# Shaping a Minibinder Against a Bacterial Calcineurin-Like Phosphoesterase

The target is a bacterial protein containing a calcineurin-like phosphoesterase domain, and its sequence here may cover only one domain. The site combines a helical surface bearing histidines and tyrosine with loops of hydrophobic, polar and charged residues.

Target sequence: MLFGILADSHGLSDKLRKGIAVLKERHADEILQLGDVADTLRPDTVDECISLLIENRIRGVMGNHEYSLVMHHFKRYPERFLETTKQYVQSLPRRIIEGDICFTHFSPSGGIYGLFAPTDEQNYEETIKASRWPIIVNGHSHDPRIYRQLNGVVEDVGIQPNVAHRLDKESRYILTCGALEDSYCAMLDLTSRRFEIILLE

Starting minibinder, 84 residues: GLSDEELLAKYKAKFKAKGADPDEEKIDNLIFLLVSLIMIAEADAAQGLEGEVSEAQILKDIAAEYSKSNKEISKLLSSVADSL

All structures and binding outcomes here are predictions, with no measured affinities behind them.

The binder meets the target through helix 2, helix 3 and the loop between them. Each candidate carries script-chosen changes to the parent, meaning the best design so far.

## 1. I40E

I40E, in binder helix 2, is predicted to diminish binding, so the starting design remains the parent. Ile40 rests against target Tyr67 and Ile112. Glutamate keeps that packing, adding a hydrogen bond to Tyr67 and a salt bridge to target Arg94. Nearby contacts shift, however: binder Leu33 leaves target His65, and binder Ser36 leaves target Ser68. The new polar bonds may not repay those losses and the cost of partly burying a charge.

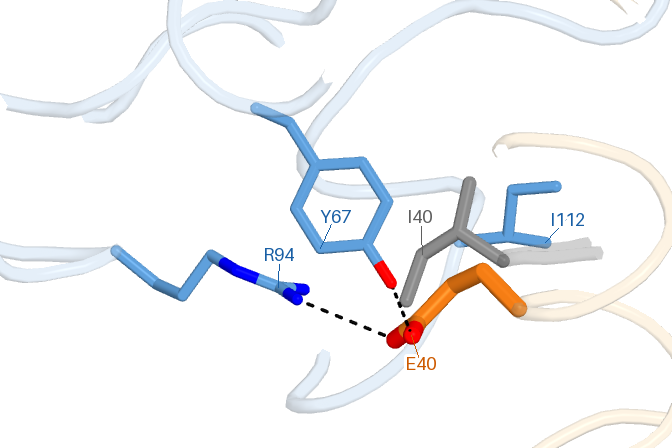
I40E beside target Tyr67, Arg94 and Ile112, with the old side chain gray, the new one orange and target residues blue. The close-ups each come from a single predicted structure, whose polar contacts are dashed; the text counts only contacts that most of the models share.

## 2. A41P

A41P comes out behind in the prediction and is dropped. Ala41 in helix 2 touches target Tyr113, whereas proline finds no lasting partner. Binder Asp44 and Leu49 also lose their hydrogen bonds to target Ile112 and Ser109. Proline lacks the backbone NH that helices use for hydrogen bonding, so it probably distorts this segment and the following loop.

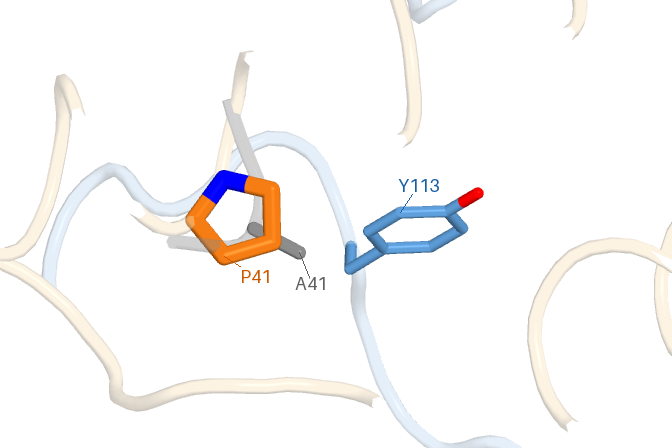
A41P beside target Tyr113.

## 3. I40V and V53I

With I40V and V53I, predicted affinity increases, and this candidate becomes the parent. The smaller Val40 retains the packing against target Tyr67 and Ile112. In the binder loop, the longer Ile53 keeps target Tyr113 and also reaches Leu115. Elsewhere, binder Tyr66 gains packing with target Asp39, while binder Ala41 leaves Tyr113. Broader hydrophobic contact from the loop is a plausible explanation, but neither change is tested alone.

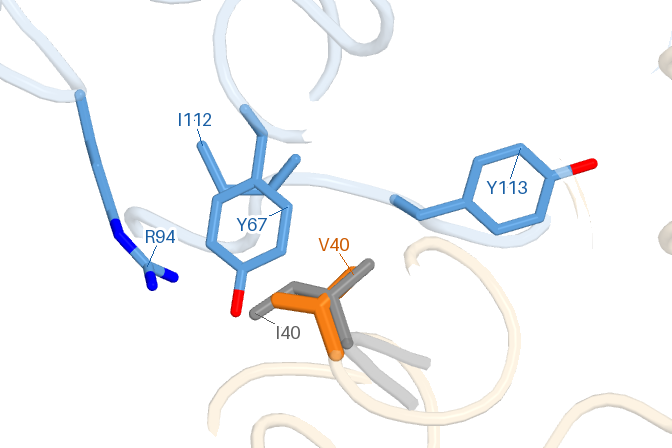
I40V with target Tyr67, Arg94, Ile112 and Tyr113.

## 4. D61F and Y66H

D61F and Y66H, both in helix 3, are predicted to destabilize the complex greatly and are discarded. Binder Asp61 hydrogen-bonds to target Tyr113, but phenylalanine instead lies along the target stretch from Phe116 to Thr119. Binder His66 still touches target Leu41, yet lacks the tyrosine's hydrogen bond to target Asp39. Binder Leu37 and Ile58 also lose Tyr113. The added packing apparently cannot replace these interactions, although either change could be responsible.

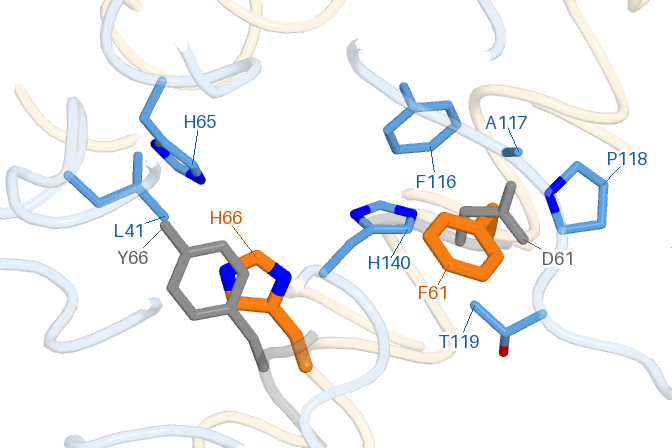
D61F and Y66H with target residues including Leu41, His65, Phe116 and Pro118.

## 5. L33K

L33K scores far below the parent and is not kept. Leu33, midway along helix 2, lies against target His65. With lysine, the binder cannot be placed reliably on the target, so there are no new contacts to interpret. One reasonable inference is that this position poorly accommodates a charge that needs water around it.

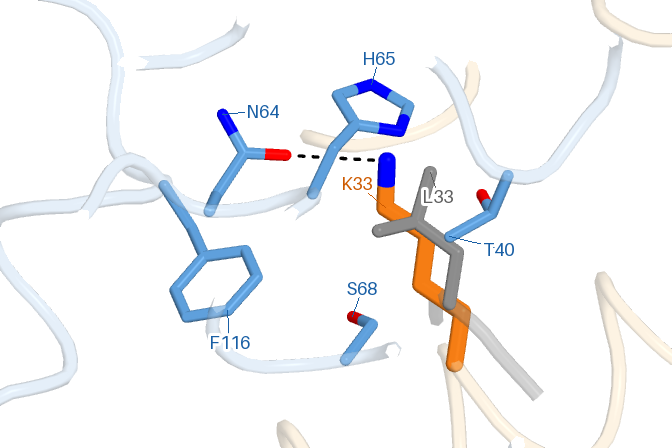
L33K with target Thr40, Asn64, His65, Ser68 and Phe116.

## 6. N29Y

N29Y is predicted to boost binding and is carried forward into the new parent. Asn29 in helix 2 hydrogen-bonds to target His73 and the backbone of target Thr40. Tyrosine gives up the Thr40 bond but settles against target Pro43, His73 and Tyr77, while its backbone bonds to His73. Binder Ser36 also gains a hydrogen bond to target His72. A broad aromatic side chain seems to suit this cluster of rings, covering surface that a small amide cannot reach.

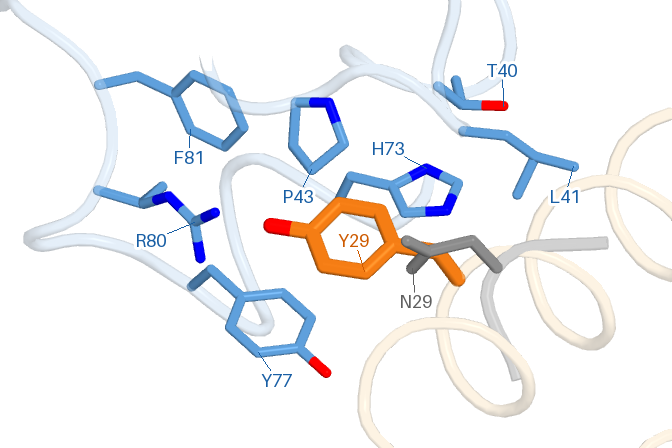
N29Y among target residues including Thr40, Pro43, His73 and Tyr77.

## 7. Y29V

Predicted affinity decreases sharply with Y29V, so the parent keeps Tyr29. Valine touches target Leu41 and His73, but loses target Pro43 and Tyr77 along with the backbone hydrogen bond. Hydrophobic character alone appears insufficient: valine has little reach, and branching at its beta carbon is also unfavorable in a helix.

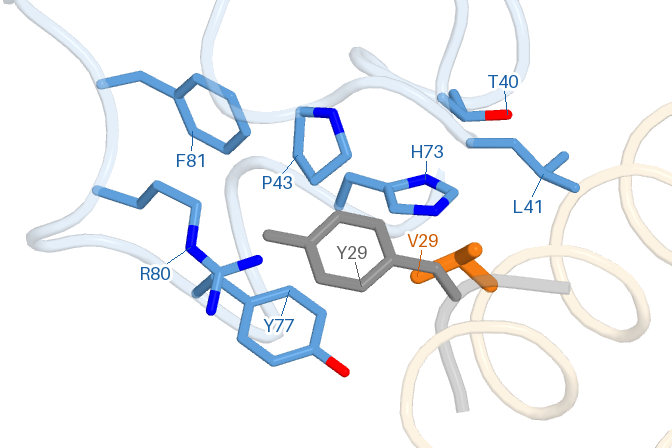
Y29V near target Leu41, Pro43, His73 and Tyr77.

## 8. L33M

L33M leaves predicted affinity essentially unchanged, and the parent stands. Methionine exchanges leucine's contact with target His65 for packing against target Thr40, Leu41 and Ser68. Binder Ser36 loses its hydrogen bond to Ser68, while binder Glu50 gains one to the backbone of target Gly111. A flexible, nonpolar chain seems able to find an equivalent fit here.

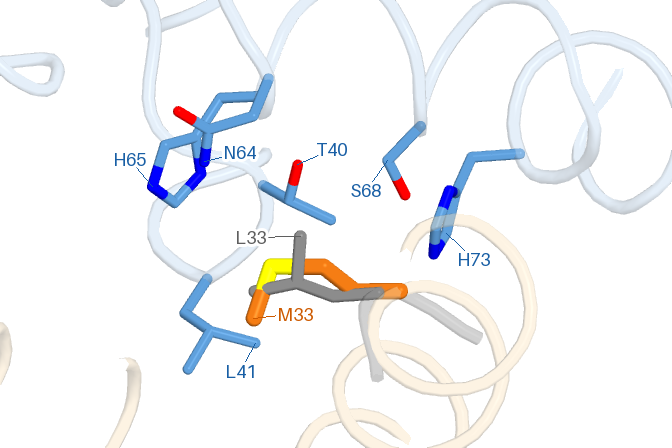
L33M near target Thr40, Leu41, His65 and Ser68.

## 9. V40L

V40L comes out about level in the prediction and is not adopted. Like valine, leucine sits against target Tyr67 and Ile112, and it additionally reaches target Tyr113. The extra contact brings no evident advantage, suggesting that this patch accepts aliphatic side chains of different sizes.

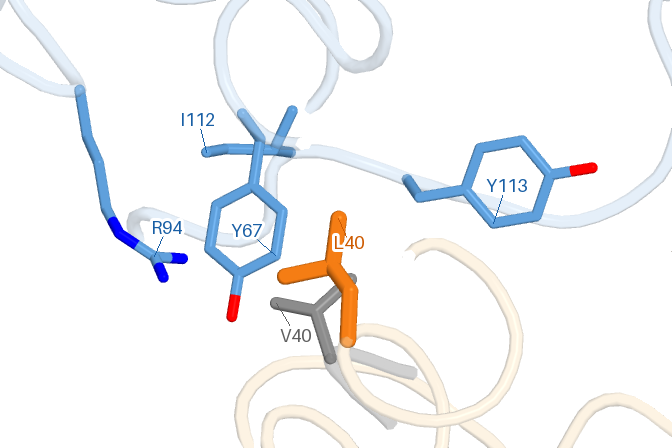
V40L with target Tyr67, Arg94, Ile112 and Tyr113.

## 10. Q57M and Y66F

Together, Q57M and Y66F are predicted to diminish binding severely, and neither is retained. Gln57 in helix 3 rests on target Leu115, whereas methionine only grazes target Pro118. Binder Phe66 keeps target Leu41 but has no hydroxyl to donate a hydrogen bond to target Asp39. The salt bridge from binder Asp28 to target Arg76 also disappears. Candidate 4 loses the same Asp39 bond, which suggests that the hydroxyl matters, though both candidates carry a second change.

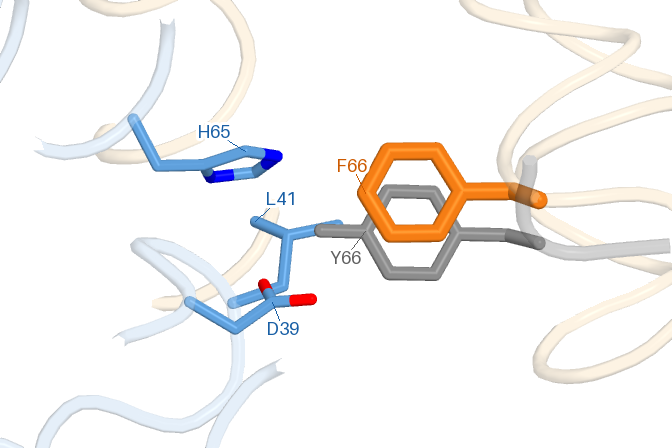
Y66F with target Asp39, Leu41 and His65.

## 11. K26T and Y29N

The candidate with K26T and Y29N scores below the parent and is set aside. Binder position 26 merely brushes target Leu41 as either lysine or threonine. Binder Asn29 recovers its hydrogen bond to the target Thr40 backbone, but gives up the tyrosine's packing against target Pro43, His73 and Tyr77. Since this reverses the change isolated in candidate 6, the lost ring is the likelier cause.

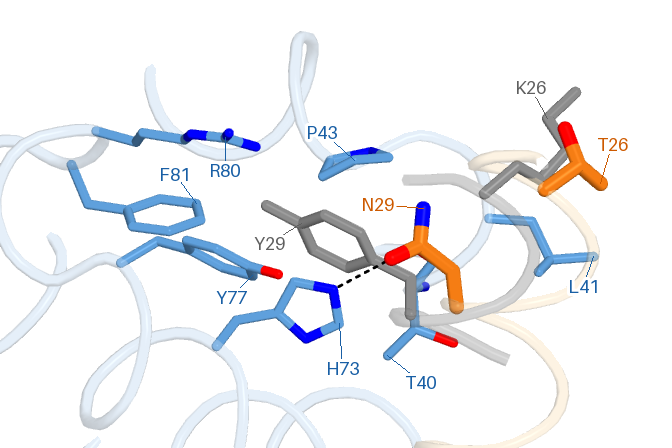
Y29N and K26T near target Thr40, Leu41, Pro43, His73 and Tyr77.

## 12. Y29D

Y29D comes out far behind in the prediction and is rejected. Aspartate touches and hydrogen-bonds to target His73, but misses target Pro43 and Tyr77. Binder Asp4 and Asp28 also lose their hydrogen bonds to target His72 and Tyr77. The drop exceeds that seen with the similarly sized asparagine, so a partly buried charge may add to the cost of removing the ring.

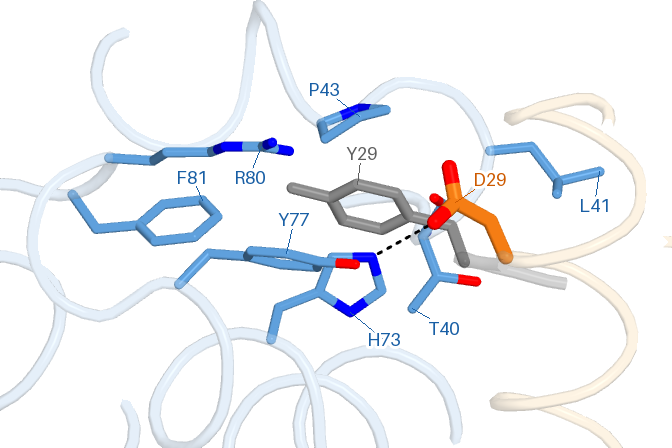
Y29D near target Pro43, His73 and Tyr77.

## 13. E50Q and I58R

E50Q with I58R is predicted to destabilize the complex, leaving the parent in place. Glu50 in the binder loop hydrogen-bonds to target Ser107 and Ser109 and lies against target Phe106 and Gly111. Glutamine trades these contacts for a bond to the target Tyr113 backbone. In helix 3, Arg58 preserves isoleucine's packing against Tyr113 and also bonds to its backbone. The serine hydroxyls may prefer a carboxylate to a neutral amide, but the arginine's effect cannot be separated out.

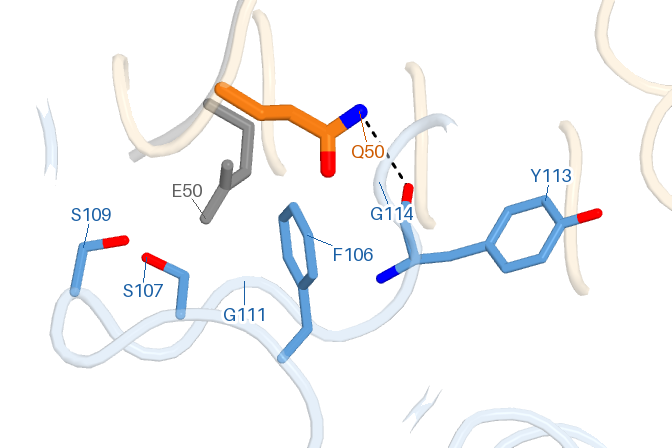
E50Q near target Phe106, Ser107, Ser109 and Tyr113.

## 14. L33N and E50Y

With L33N and E50Y, predicted affinity decreases steeply, and both are dropped. Binder Asn33 replaces packing against target His65 with a hydrogen bond to target Ser68. Binder Tyr50 touches target Phe106 and Gly114 but forfeits the bonds to target Ser107 and Ser109. Either exchange could be costly, since one puts a polar group in place of nonpolar packing and the other removes a good hydrogen-bond acceptor.

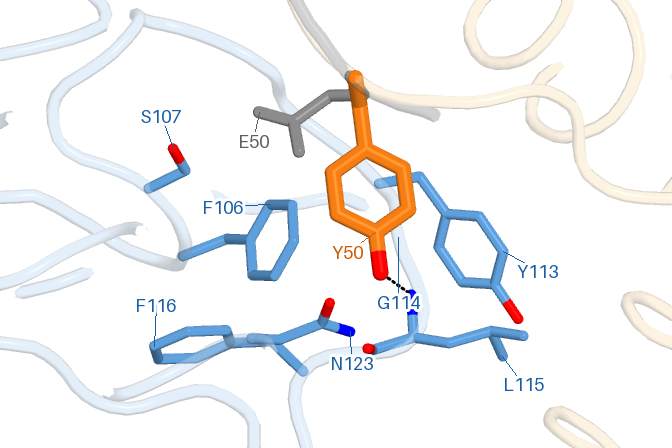
E50Y near target Phe106, Ser107, Tyr113 and Gly114.

## 15. L33I

L33I is predicted to diminish binding greatly, so Leu33 stays. Isoleucine touches target Ser68 instead of His65, and binder Leu30 and Leu37 lose their respective contacts with target Leu41 and Asn64. The bond from binder Ser36 to Ser68 also goes, but L33M loses that without penalty. Shape is the more likely explanation: unlike leucine and methionine, isoleucine branches next to the backbone, which may disturb how helix 2 seats.

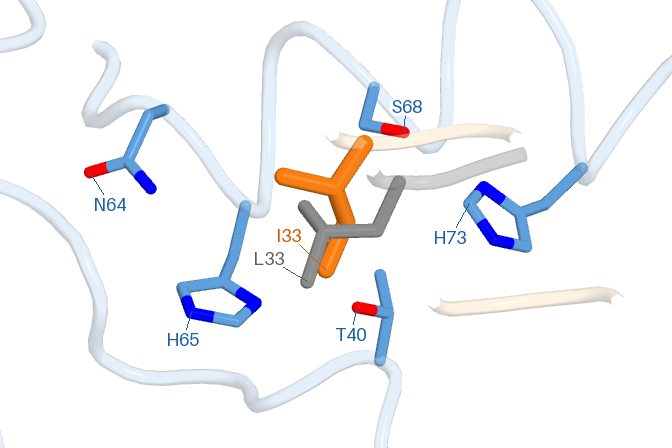
L33I with target Thr40, Asn64, His65, Ser68 and His73.

## 16. V40P and S69K

The pair V40P and S69K scores far below the parent and is discarded. Binder Pro40 keeps target Tyr67 but loses Ile112. In helix 3, Ser69 scarcely reaches the target, whereas lysine forms salt bridges with target Asp39 and Glu181 and a hydrogen bond to target His10. It also approaches the positive charge of target Arg42. Proline strain in helix 2 may outweigh the new bonds, although the lysine could carry its own penalty.

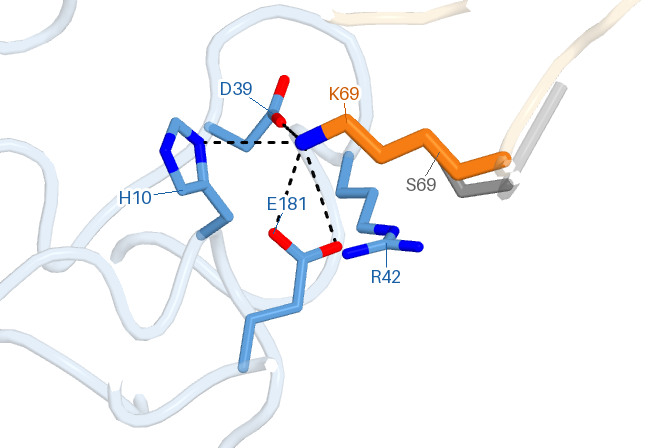
S69K with target His10, Asp39, Arg42 and Glu181.

## 17. L33K and I53A

L33K with I53A is predicted to destabilize the complex severely and is not carried forward. Binder Lys33 touches target His65 and Ser68 and hydrogen-bonds to target Asn64. However, binder Leu37 leaves Asn64, and binder Glu65 loses its hydrogen bond to target His10. In the loop, Ala53 touches target Tyr113 in place of isoleucine's Gly114 and Leu115. Candidate 5 suggests that lysine alone could account for the drop, leaving alanine's effect unknown.

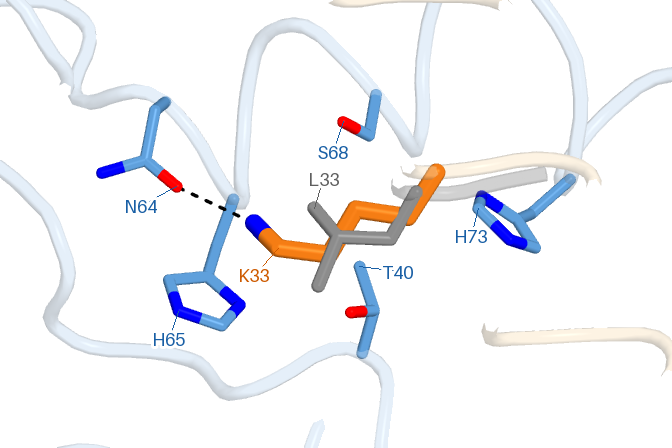
L33K with target Thr40, Asn64, His65, Ser68 and His73.

## The resulting design

The best design is candidate 6, which carries N29Y, I40V and V53I. It comes out far ahead of the starting design in the prediction, and its interface is modelled with confidence.

Final sequence: GLSDEELLAKYKAKFKAKGADPDEEKIDYLIFLLVSLIMVAEADAAQGLEGEISEAQILKDIAAEYSKSNKEISKLLSSVADSL

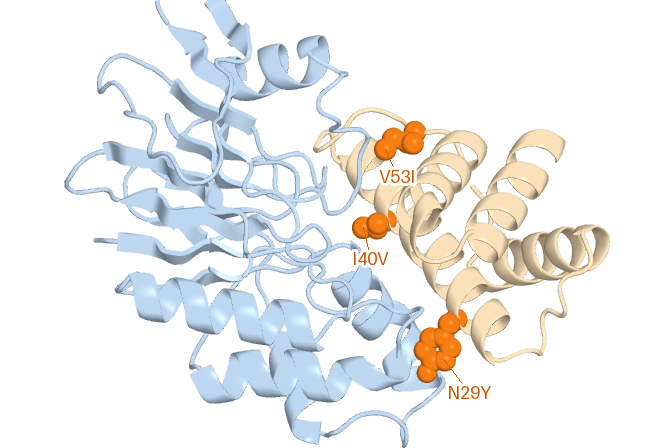
The final complex, with the target pale blue, the binder pale orange and the side chains changed by N29Y, I40V and V53I as orange spheres.

## What this target wants from a binder

The clearest preferences lie along binder helix 2. At position 29, the predictions favor tyrosine, whose ring spans target Pro43, His73 and Tyr77. Position 33, near target His65, is best served by leucine or methionine, both nonpolar and without beta branching. Position 40 accepts valine or leucine against target Tyr67 and Ile112.

Evidence for the loop and helix 3 comes from paired changes and is less certain. There the predictions favor binder Glu50 facing target Ser107 and Ser109, binder Ile53 against target Leu115, and hydrogen bonds from binder Asp61 to target Tyr113 and from binder Tyr66 to target Asp39.

The predictions argue against proline in helix 2, small side chains at binder position 29, lysine or isoleucine at 33, and glutamate at 40. Several candidates gain hydrogen bonds or salt bridges and still fall behind, so each new contact should be weighed against the interactions it displaces.